Mutating a nanobody against a sea squirt cyclin-dependent kinase regulatory subunit

The starting design was a 124-residue nanobody, modelled against a largely helical patch of the cyclin-dependent kinases regulatory subunit from Ascidiacea. All structures and binding verdicts here were computed, not measured.

Target sequence: MNKLSCSGSGKNQAIWAEEALKTLQSQMQKLQSQIRYSTKYSDSTYDYRHVFLPPTLARMVPNQHLLSEGEWRNLGIQQSLGWEHYMKHNPEPHILLFRRPNYDMDTS

Starting nanobody: QVQLVESGGGLVQPGGSLRLSCAASGFTVRFSDMAWFRQAPGKEREGVSWLFAALDVTTYVDSVKDRFTISRHNANNTVYLQMNMLKPEDTAIYYCAATKNINVKTGEPDYDYWGQGTQVTVSS

Structure prediction before any mutation:
């Protein structure tokens, strides 16, 4: 459990806290940039895609919980409307399985 | 729809303690950066404490460091602010706030969802 406090010397405390914040922001941008997307594959009803999360984001995903659109967008996953997280990949929980109907919902 | 409901405020003596609760619905607190803000009479609303979700990091303004602790309880979807060694200067309305994205921001404009606030009064 990480805790960031503004506990530096009083002389430089504000500067240290600001630099620590910028470091955390950079770490988040790097973390979200590590999300990877498979190519799509299809059956007669759906397009499918896998999304690969780096370990730190994968730890946020509950074992028994399929993510809502709001939840996976909040993690930083970027994909068009209509995709749903539909299955857990238990052997590799960092892999999220998405599907979307492959008819007139595809506007991209 | 997203709702945040604060509770646990009240009147307390200097040196006393209170624990504020922020019950969330419509989203999972684990997926959001969460914060406590406060507004004293005649002052601007200011940030007090933050919990950054993905990195699981907490931070505080200097005036409350070592006295206040922000925490998250995922099973009941609630964020807490434990306030110890309370001072008259801590008298304010305390607000729980949340972001739509986990992007490590601290400013009032960066927070999208807000509770109604709970009053904390520290009187000598």
């Amino acid at each position: 459990m990480n805790k960031l406090s503004c506990s530096g010397s009083g002389k430089n405390q504000a500067i240290w806290a600001e630099e620590a914040l910028k470091t955390l922001q950079s770490q988040m941008q790097k973390l979200q940039s590590q999300i990877r997307y498979s190519t799509k594959y299809s059956d007669s009803t759906y397009d499918y895609r896998h999304v690969f999360l780096p370990p730190t984001l994968a730890r946020m995903v509950p074992n028994q919980h399929l993510l809502s659109e709001g939840e996976w967008r909040n993690l930083g996953i970027q994909q068009s409307l209509g995709w749903e997280h539909y299955m857990k990949h238990n052997p590799e929980p960092h892999i999220l399985l998405f599907r979307r109907p492959n008819y007139d919902m595809d506007t991209s | 729809q997203v709702q945040l409901v604060e509770s646990g405020g009240g009147l307390v003596q200097p040196g006393g303690s209170l624990r504020l609760s922020c019950a969330a619905s419509g989203f999972t607190v684990r997926f959001s950066d969460m914060a406590w803000f406060r507004q004293a009479p005649g002052k601007e609303r200011e940030g007090v404490s933050w919990l950054f979700a993905a990195l699981d990091v907490t931070t505080y303004v200097d005036s409350v460091k070592d006295r206040f602790t922000i925490s998250r309880h995922n099973a009941n979807n609630t964020v807490y602010l434990q306030m110890n060694m309370l001072k008259p200067e801590d008298t304010a309305i305390y607000y729980c706030a949340a972001t739509k994205n986990i992007n490590v921001k601290t400013g009032e404009p960066d927070y999208d969802y807000w509770g109604q606030g709970t009053q904390v009064t520290v009187s000598s």

Residues are numbered sequentially along each chain, not by an antibody scheme. In CDR1, the nanobody's F31 lay against target M60, P62, L67, E71 and L75. CDR2 covered target L21, L24 and M28 and paired its backbone with the target's N-terminal loop at N2 and L4. From CDR3, I102 reached target M28, M60, N74 and L75, while V104 rested on L24, Q25 and M28.

Each variant was built on the best design so far, called the template, and compared with it. All mutations were in the nanobody.

F31Y + D33N scored above the starting design and became the template. In CDR1, the new tyrosine kept target M60 and P62, added V61, and gave up L67, E71 and L75. Position 33 had no stable contact as either residue. The pose moved, bringing the nanobody's A54 onto target M60 with a backbone hydrogen bond to R59, while V104 left M28. Tyrosine's hydroxyl may suit this loop edge, but the gain could belong to either mutation.

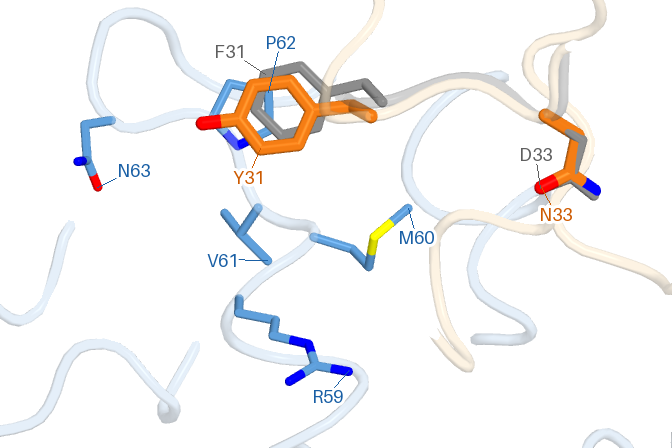
F31Y + D33N near target M60, V61 and P62, with the old binder laid onto the new pose, old side chains gray, new ones orange and target residues blue. In every panel, a dashed line is a polar contact in that particular model; the text follows the consensus of the predictions, so the two can differ.

L55Y + V57I was strongly disfavored by the calculation. In the template's CDR2, L55 sat against target L24, Q27 and M28, and V57 against L24. The variant could not be placed with confidence, so there were no new contacts to read. Enlarging both side chains may have crowded the helix.

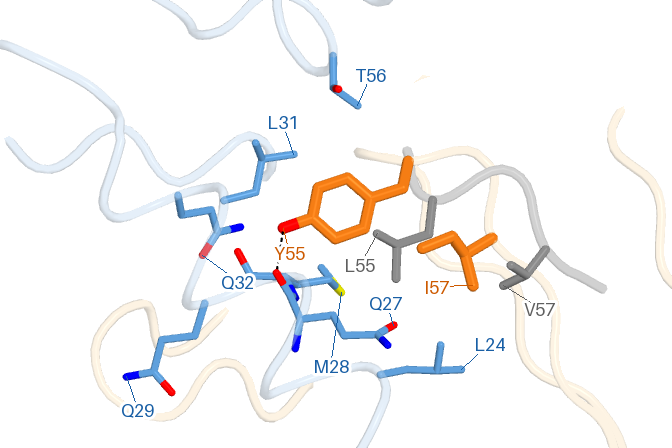
L55Y + V57I beside target L24, Q27 and M28.

L55Y + N103D also scored far below the template, again without a reliable pose. Besides replacing the leucine, it put a negative charge where CDR3's N103 had hydrogen-bonded to target Q32. The tyrosine shared with the previous variant was the natural suspect, though it was not tested alone.

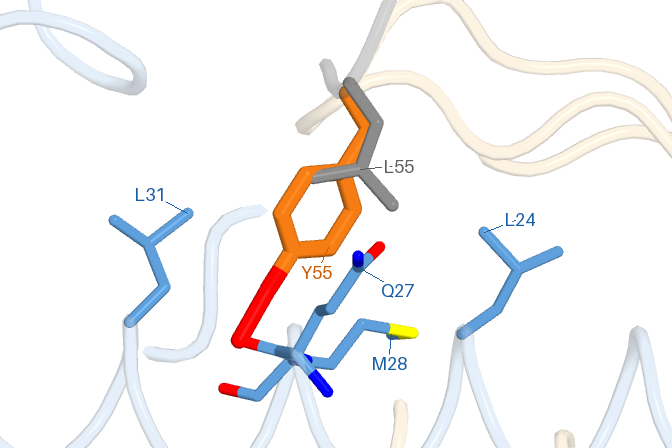
L55Y with target L24, Q27, M28 and L31.

I102L scored level with the template and was not kept. Isoleucine had touched target M28, N74 and L75, whereas leucine touched M60 and L75 and formed a backbone-to-backbone hydrogen bond with N74. As the pose shifted, the nanobody's V104 regained target M28, but Y31 lost V61 and A54 lost R59 and M60. This mostly hydrophobic site seemed to accept either isomer, with gains and losses roughly cancelling.

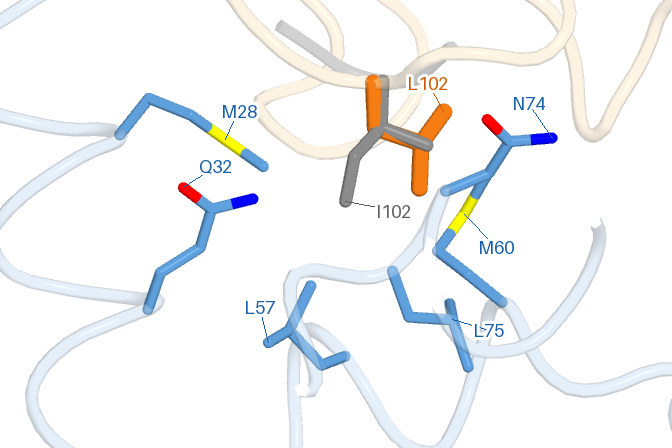
I102L among target M28, M60, N74 and L75.

The calculation heavily disfavored Y31N + L55T. Asparagine held only target M60, dropping the tyrosine's contacts with V61 and P62. Threonine merely grazed L24 and M28, where leucine had rested on both and on Q27. In the altered pose, the nanobody's I102 gained target Q32 and V104 gained M28, but A54 lost M60. Both mutations put smaller, polar side chains against largely nonpolar surface, a plausible source of the loss.

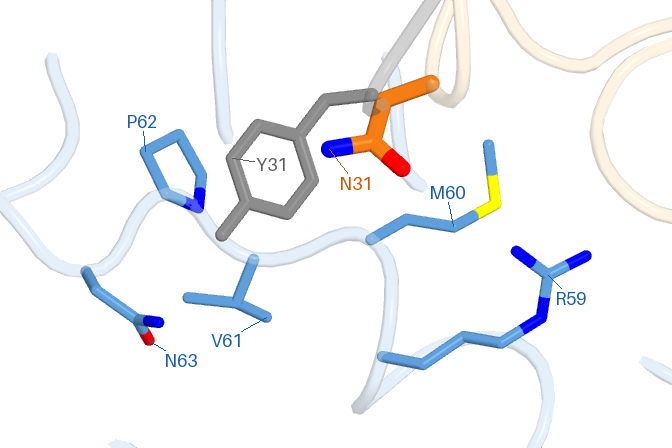
Y31N next to target M60, V61 and P62.

A54P fell far below the template and left the pose uncertain. This CDR2 alanine had nestled against target M28 and M60, its backbone hydrogen-bonded to R59. Proline has no backbone NH, restricts the shape of a loop and adds bulk, any of which could have upset so close a fit.

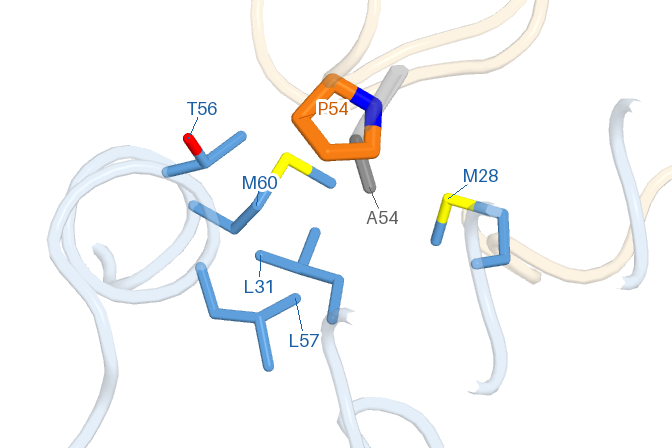
A54P amid target M28, L31, T56, L57 and M60.

G107K was favored by the calculation and was carried forward, giving a template of F31Y + D33N + G107K. Neither glycine nor lysine at this CDR3 position touched the target consistently. The pose did shift, and over in CDR2, T58 gained contact with target M1 and backbone-to-backbone hydrogen bonds with N2 and L4. The benefit therefore looked indirect. Replacing a flexible glycine may have steadied CDR3, although the contacts did not show how the effect travelled.

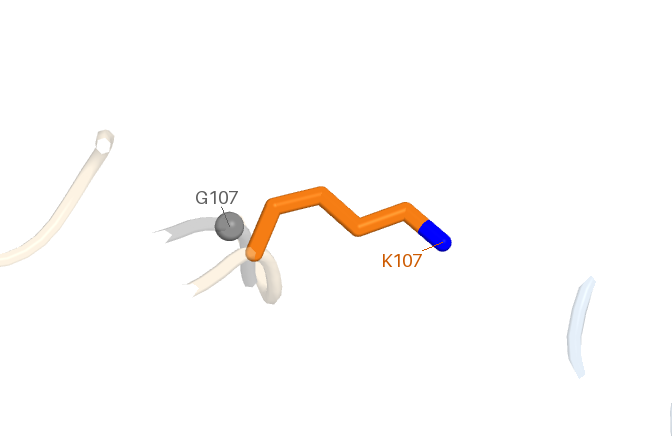
G107K, with no target residue near enough to be drawn.

D56Q + I102T scored below this new template. CDR2's D56 had only brushed target M1, N2 and R59, and glutamine made no lasting contact. Threonine at 102 kept N74 and L75 and hydrogen-bonded to the N74 backbone, but no longer reached M28. The nanobody's T58 also lost its hold on target M1, N2 and L4. Added polar bonding apparently did not make up for these losses.

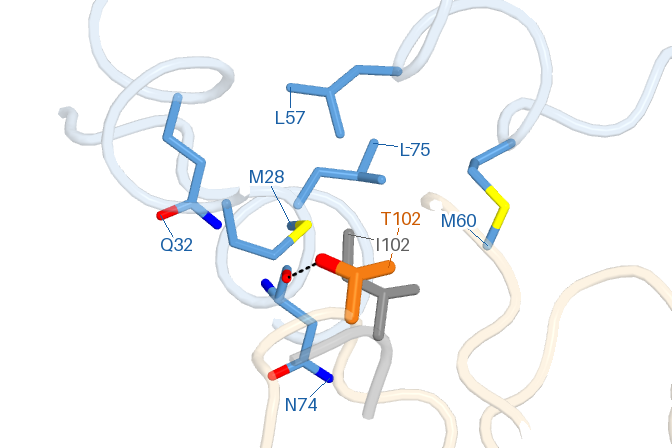
I102T with target M28, N74 and L75.

R30L + V57I came in far below the template. The mutated positions explained little: CDR1's residue 30 skimmed target M60 both before and after, and isoleucine sat on L24 as valine had. The pose moved, however, and the nanobody's T58 lost target M1 and its backbone pairing with N2 and L4. Either mutation might have caused that.

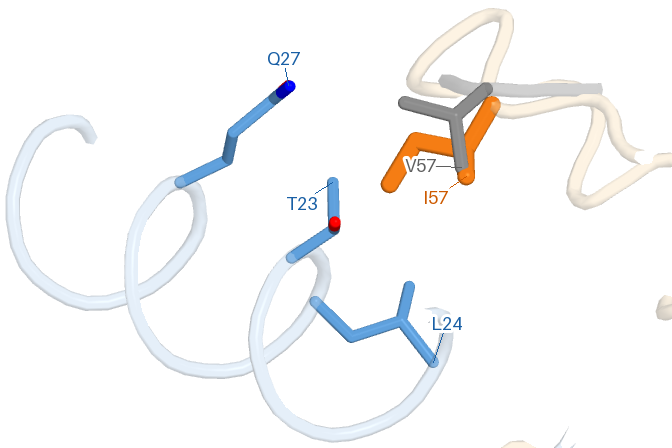
V57I near target T23, L24 and Q27, with the old binder laid onto the new pose.

R30K was strongly disfavored, even though it preserved the positive charge. Arginine's faint contact with target M60 disappeared, the pose shifted, and the nanobody's T58 lost target M1. These changes seemed too small to explain the drop. Since neither replacement at position 30 fared well, arginine may have helped to shape CDR1.

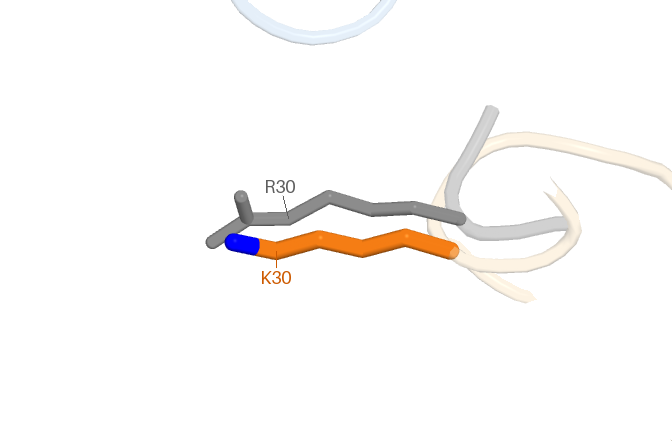
R30K, with the old binder laid onto the new pose and no target residue close enough to draw.

I102H + V104T scored below the template. Histidine kept target N74 and L75, traded M28 for M60 and added a backbone hydrogen bond to Q32. Threonine stayed on L24 and Q25 but lacked valine's contact with L21 and its backbone bond to Q25. In the shifted pose, the nanobody's N101 gained target N74, while A53 lost M60, A54 lost M28 and T58 lost M1. Making both CDR3 residues more polar probably suited the leucine and methionine surface poorly.

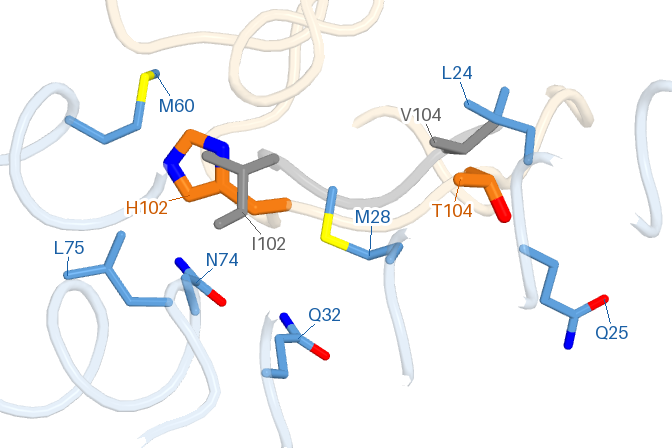
I102H + V104T facing target L24, Q25, M28, Q32, M60, N74 and L75.

L51V + D56Y was disfavored by a wide margin. Tyrosine lay against target R59 and hydrogen-bonded to it, a fuller contact than aspartate had made. But the shorter valine lost CDR2's contact from position 51 to target M1, and as the pose changed, T58 let go of M1, N2 and L4. Losing the N-terminal loop may have outweighed the local gain.

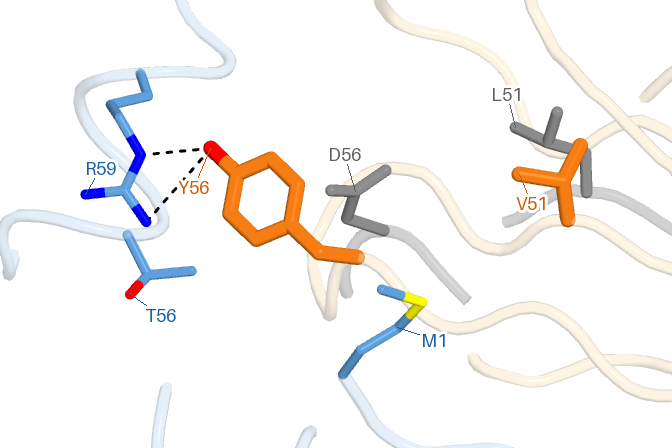
L51V + D56Y with target M1, T56 and R59.

D56M made no clear difference to the calculation, and the template stayed. Methionine settled against target M1 and R59, which aspartate had only grazed, and the nanobody's L55 picked up target L24. A flexible nonpolar chain could evidently fit here, but the extra contact brought no predicted benefit.

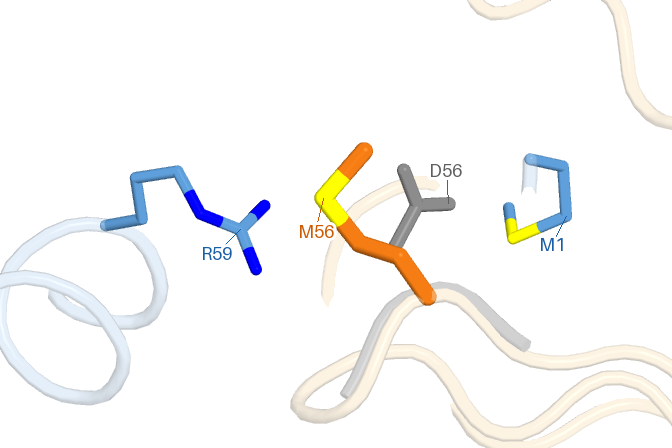
D56M alongside target M1 and R59.

L55F + N101L scored far below the template and gave no dependable pose. L55 had been resting on target Q27 and M28, while CDR3's N101 had hardly met N74. Every variant with an aromatic ring at 55 had now lost a clear placement, suggesting too little room against the helix, though each carried a second mutation.

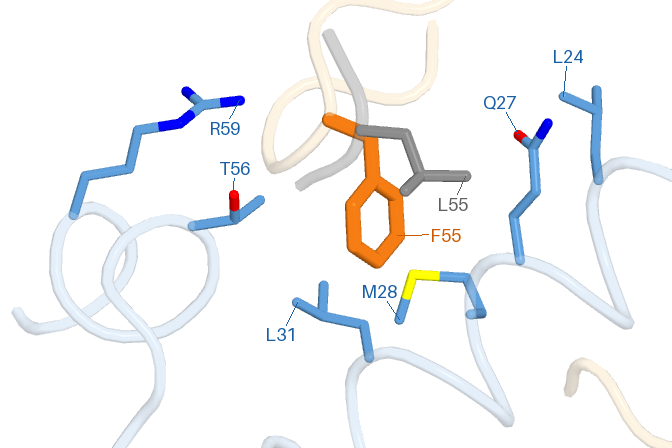
L55F near target L24, Q27 and M28, with the variant laid onto the earlier design's pose.

The calculation disfavored A53I + T59W, both in CDR2. Isoleucine retained alanine's contact with target M60 and added a backbone hydrogen bond to R59. Tryptophan spread across L4, L21 and L24, where threonine had lightly touched L4 and L24. The contacts looked richer and did not account for the result.

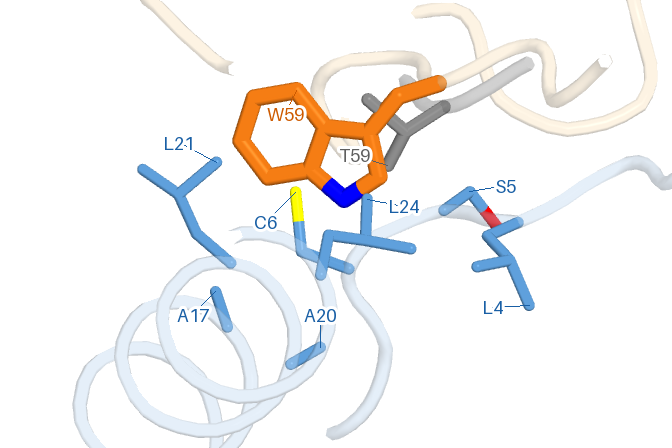
T59W near target L4, A17, A20, L21 and L24.

T106I scored on a par with the template and was not adopted. In CDR3, isoleucine turned a glancing contact with target L21 into firmer packing. The chemistry matched, but the nanobody's V104 already touched that leucine, perhaps leaving little to gain.

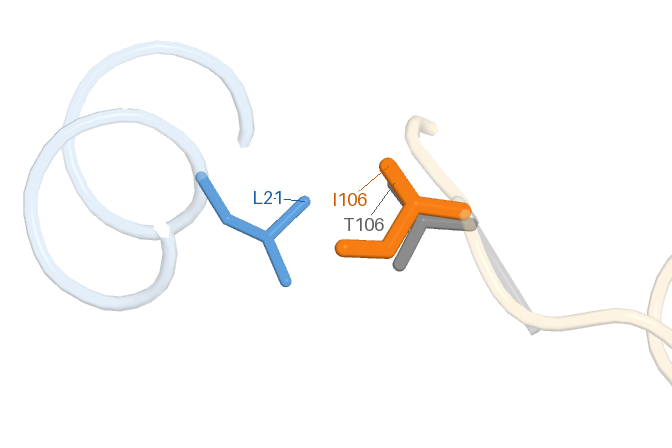
T106I beside target L21.

A54L was strongly disfavored. Leucine kept target M28 and M60 and reached L31, T56 and L57, but the backbone hydrogen bond to R59 disappeared. The pose shifted, with the nanobody's L55 leaving target Q27 and T58 losing M1 and N2, although framework K65 gained W16. As with proline, a larger residue seemed unable to sit here without disturbing CDR2.

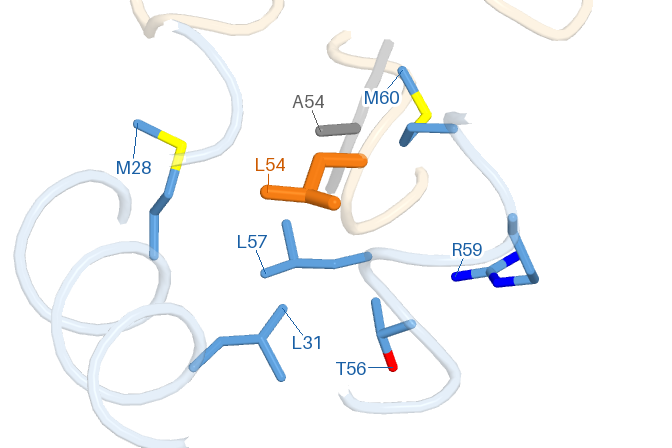
A54L among target M28, L31, T56, L57, R59 and M60.

The best design overall was F31Y + D33N + G107K. It scored far above the start, and its interface was predicted with confidence.

Final nanobody: QVQLVESGGGLVQPGGSLRLSCAASGFTVRYSNMAWFRQAPGKEREGVSWLFAALDVTTYVDSVKDRFTISRHNANNTVYLQMNMLKPEDTAIYYCAATKNINVKTKEPDYDYWGQGTQVTVSS

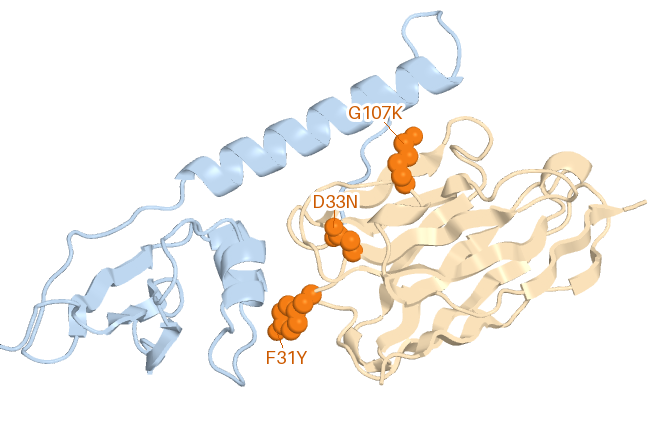
The final complex, with the target pale blue, the nanobody pale orange and side chains that differ from the start shown as orange spheres.

For this target, the predictions favored compact hydrophobic side chains over its L21, L24, M28, M60 and L75. The nanobody's CDR2 supplied F52 and V57 on target L24, leucine at 55 on Q27 and M28, and a small alanine at 54 against M28 and M60, with its backbone bonded to R59. CDR3 supplied valine at 104 along the helix and isoleucine, or equally leucine, at 102 beside target L75. In CDR1, an aromatic residue at 31, tyrosine in the best design, covered target M60 and P62.

Polar contacts completed the predicted interface. The nanobody's T58 paired its backbone with target N2 and L4, with L51 on M1 nearby, while CDR3 hydrogen-bonded to target Q25, Q32 and N74. The calculation also preferred lysine to glycine at 107 and arginine to lysine at 30, despite little or no direct contact.

The clearest things to avoid were proline or leucine at 54 and lysine at 30, each tested alone. Aromatics or threonine at 55, isoleucine at 57 and polar residues at 31, 102 or 104 in place of the larger or more hydrophobic ones were disfavored only in combinations, so those warnings were less certain. Extra packing at 56 or 106 was neutral. Overall, the predictions favored preserving the close fit of CDR2 over adding bulk to reach more of the target.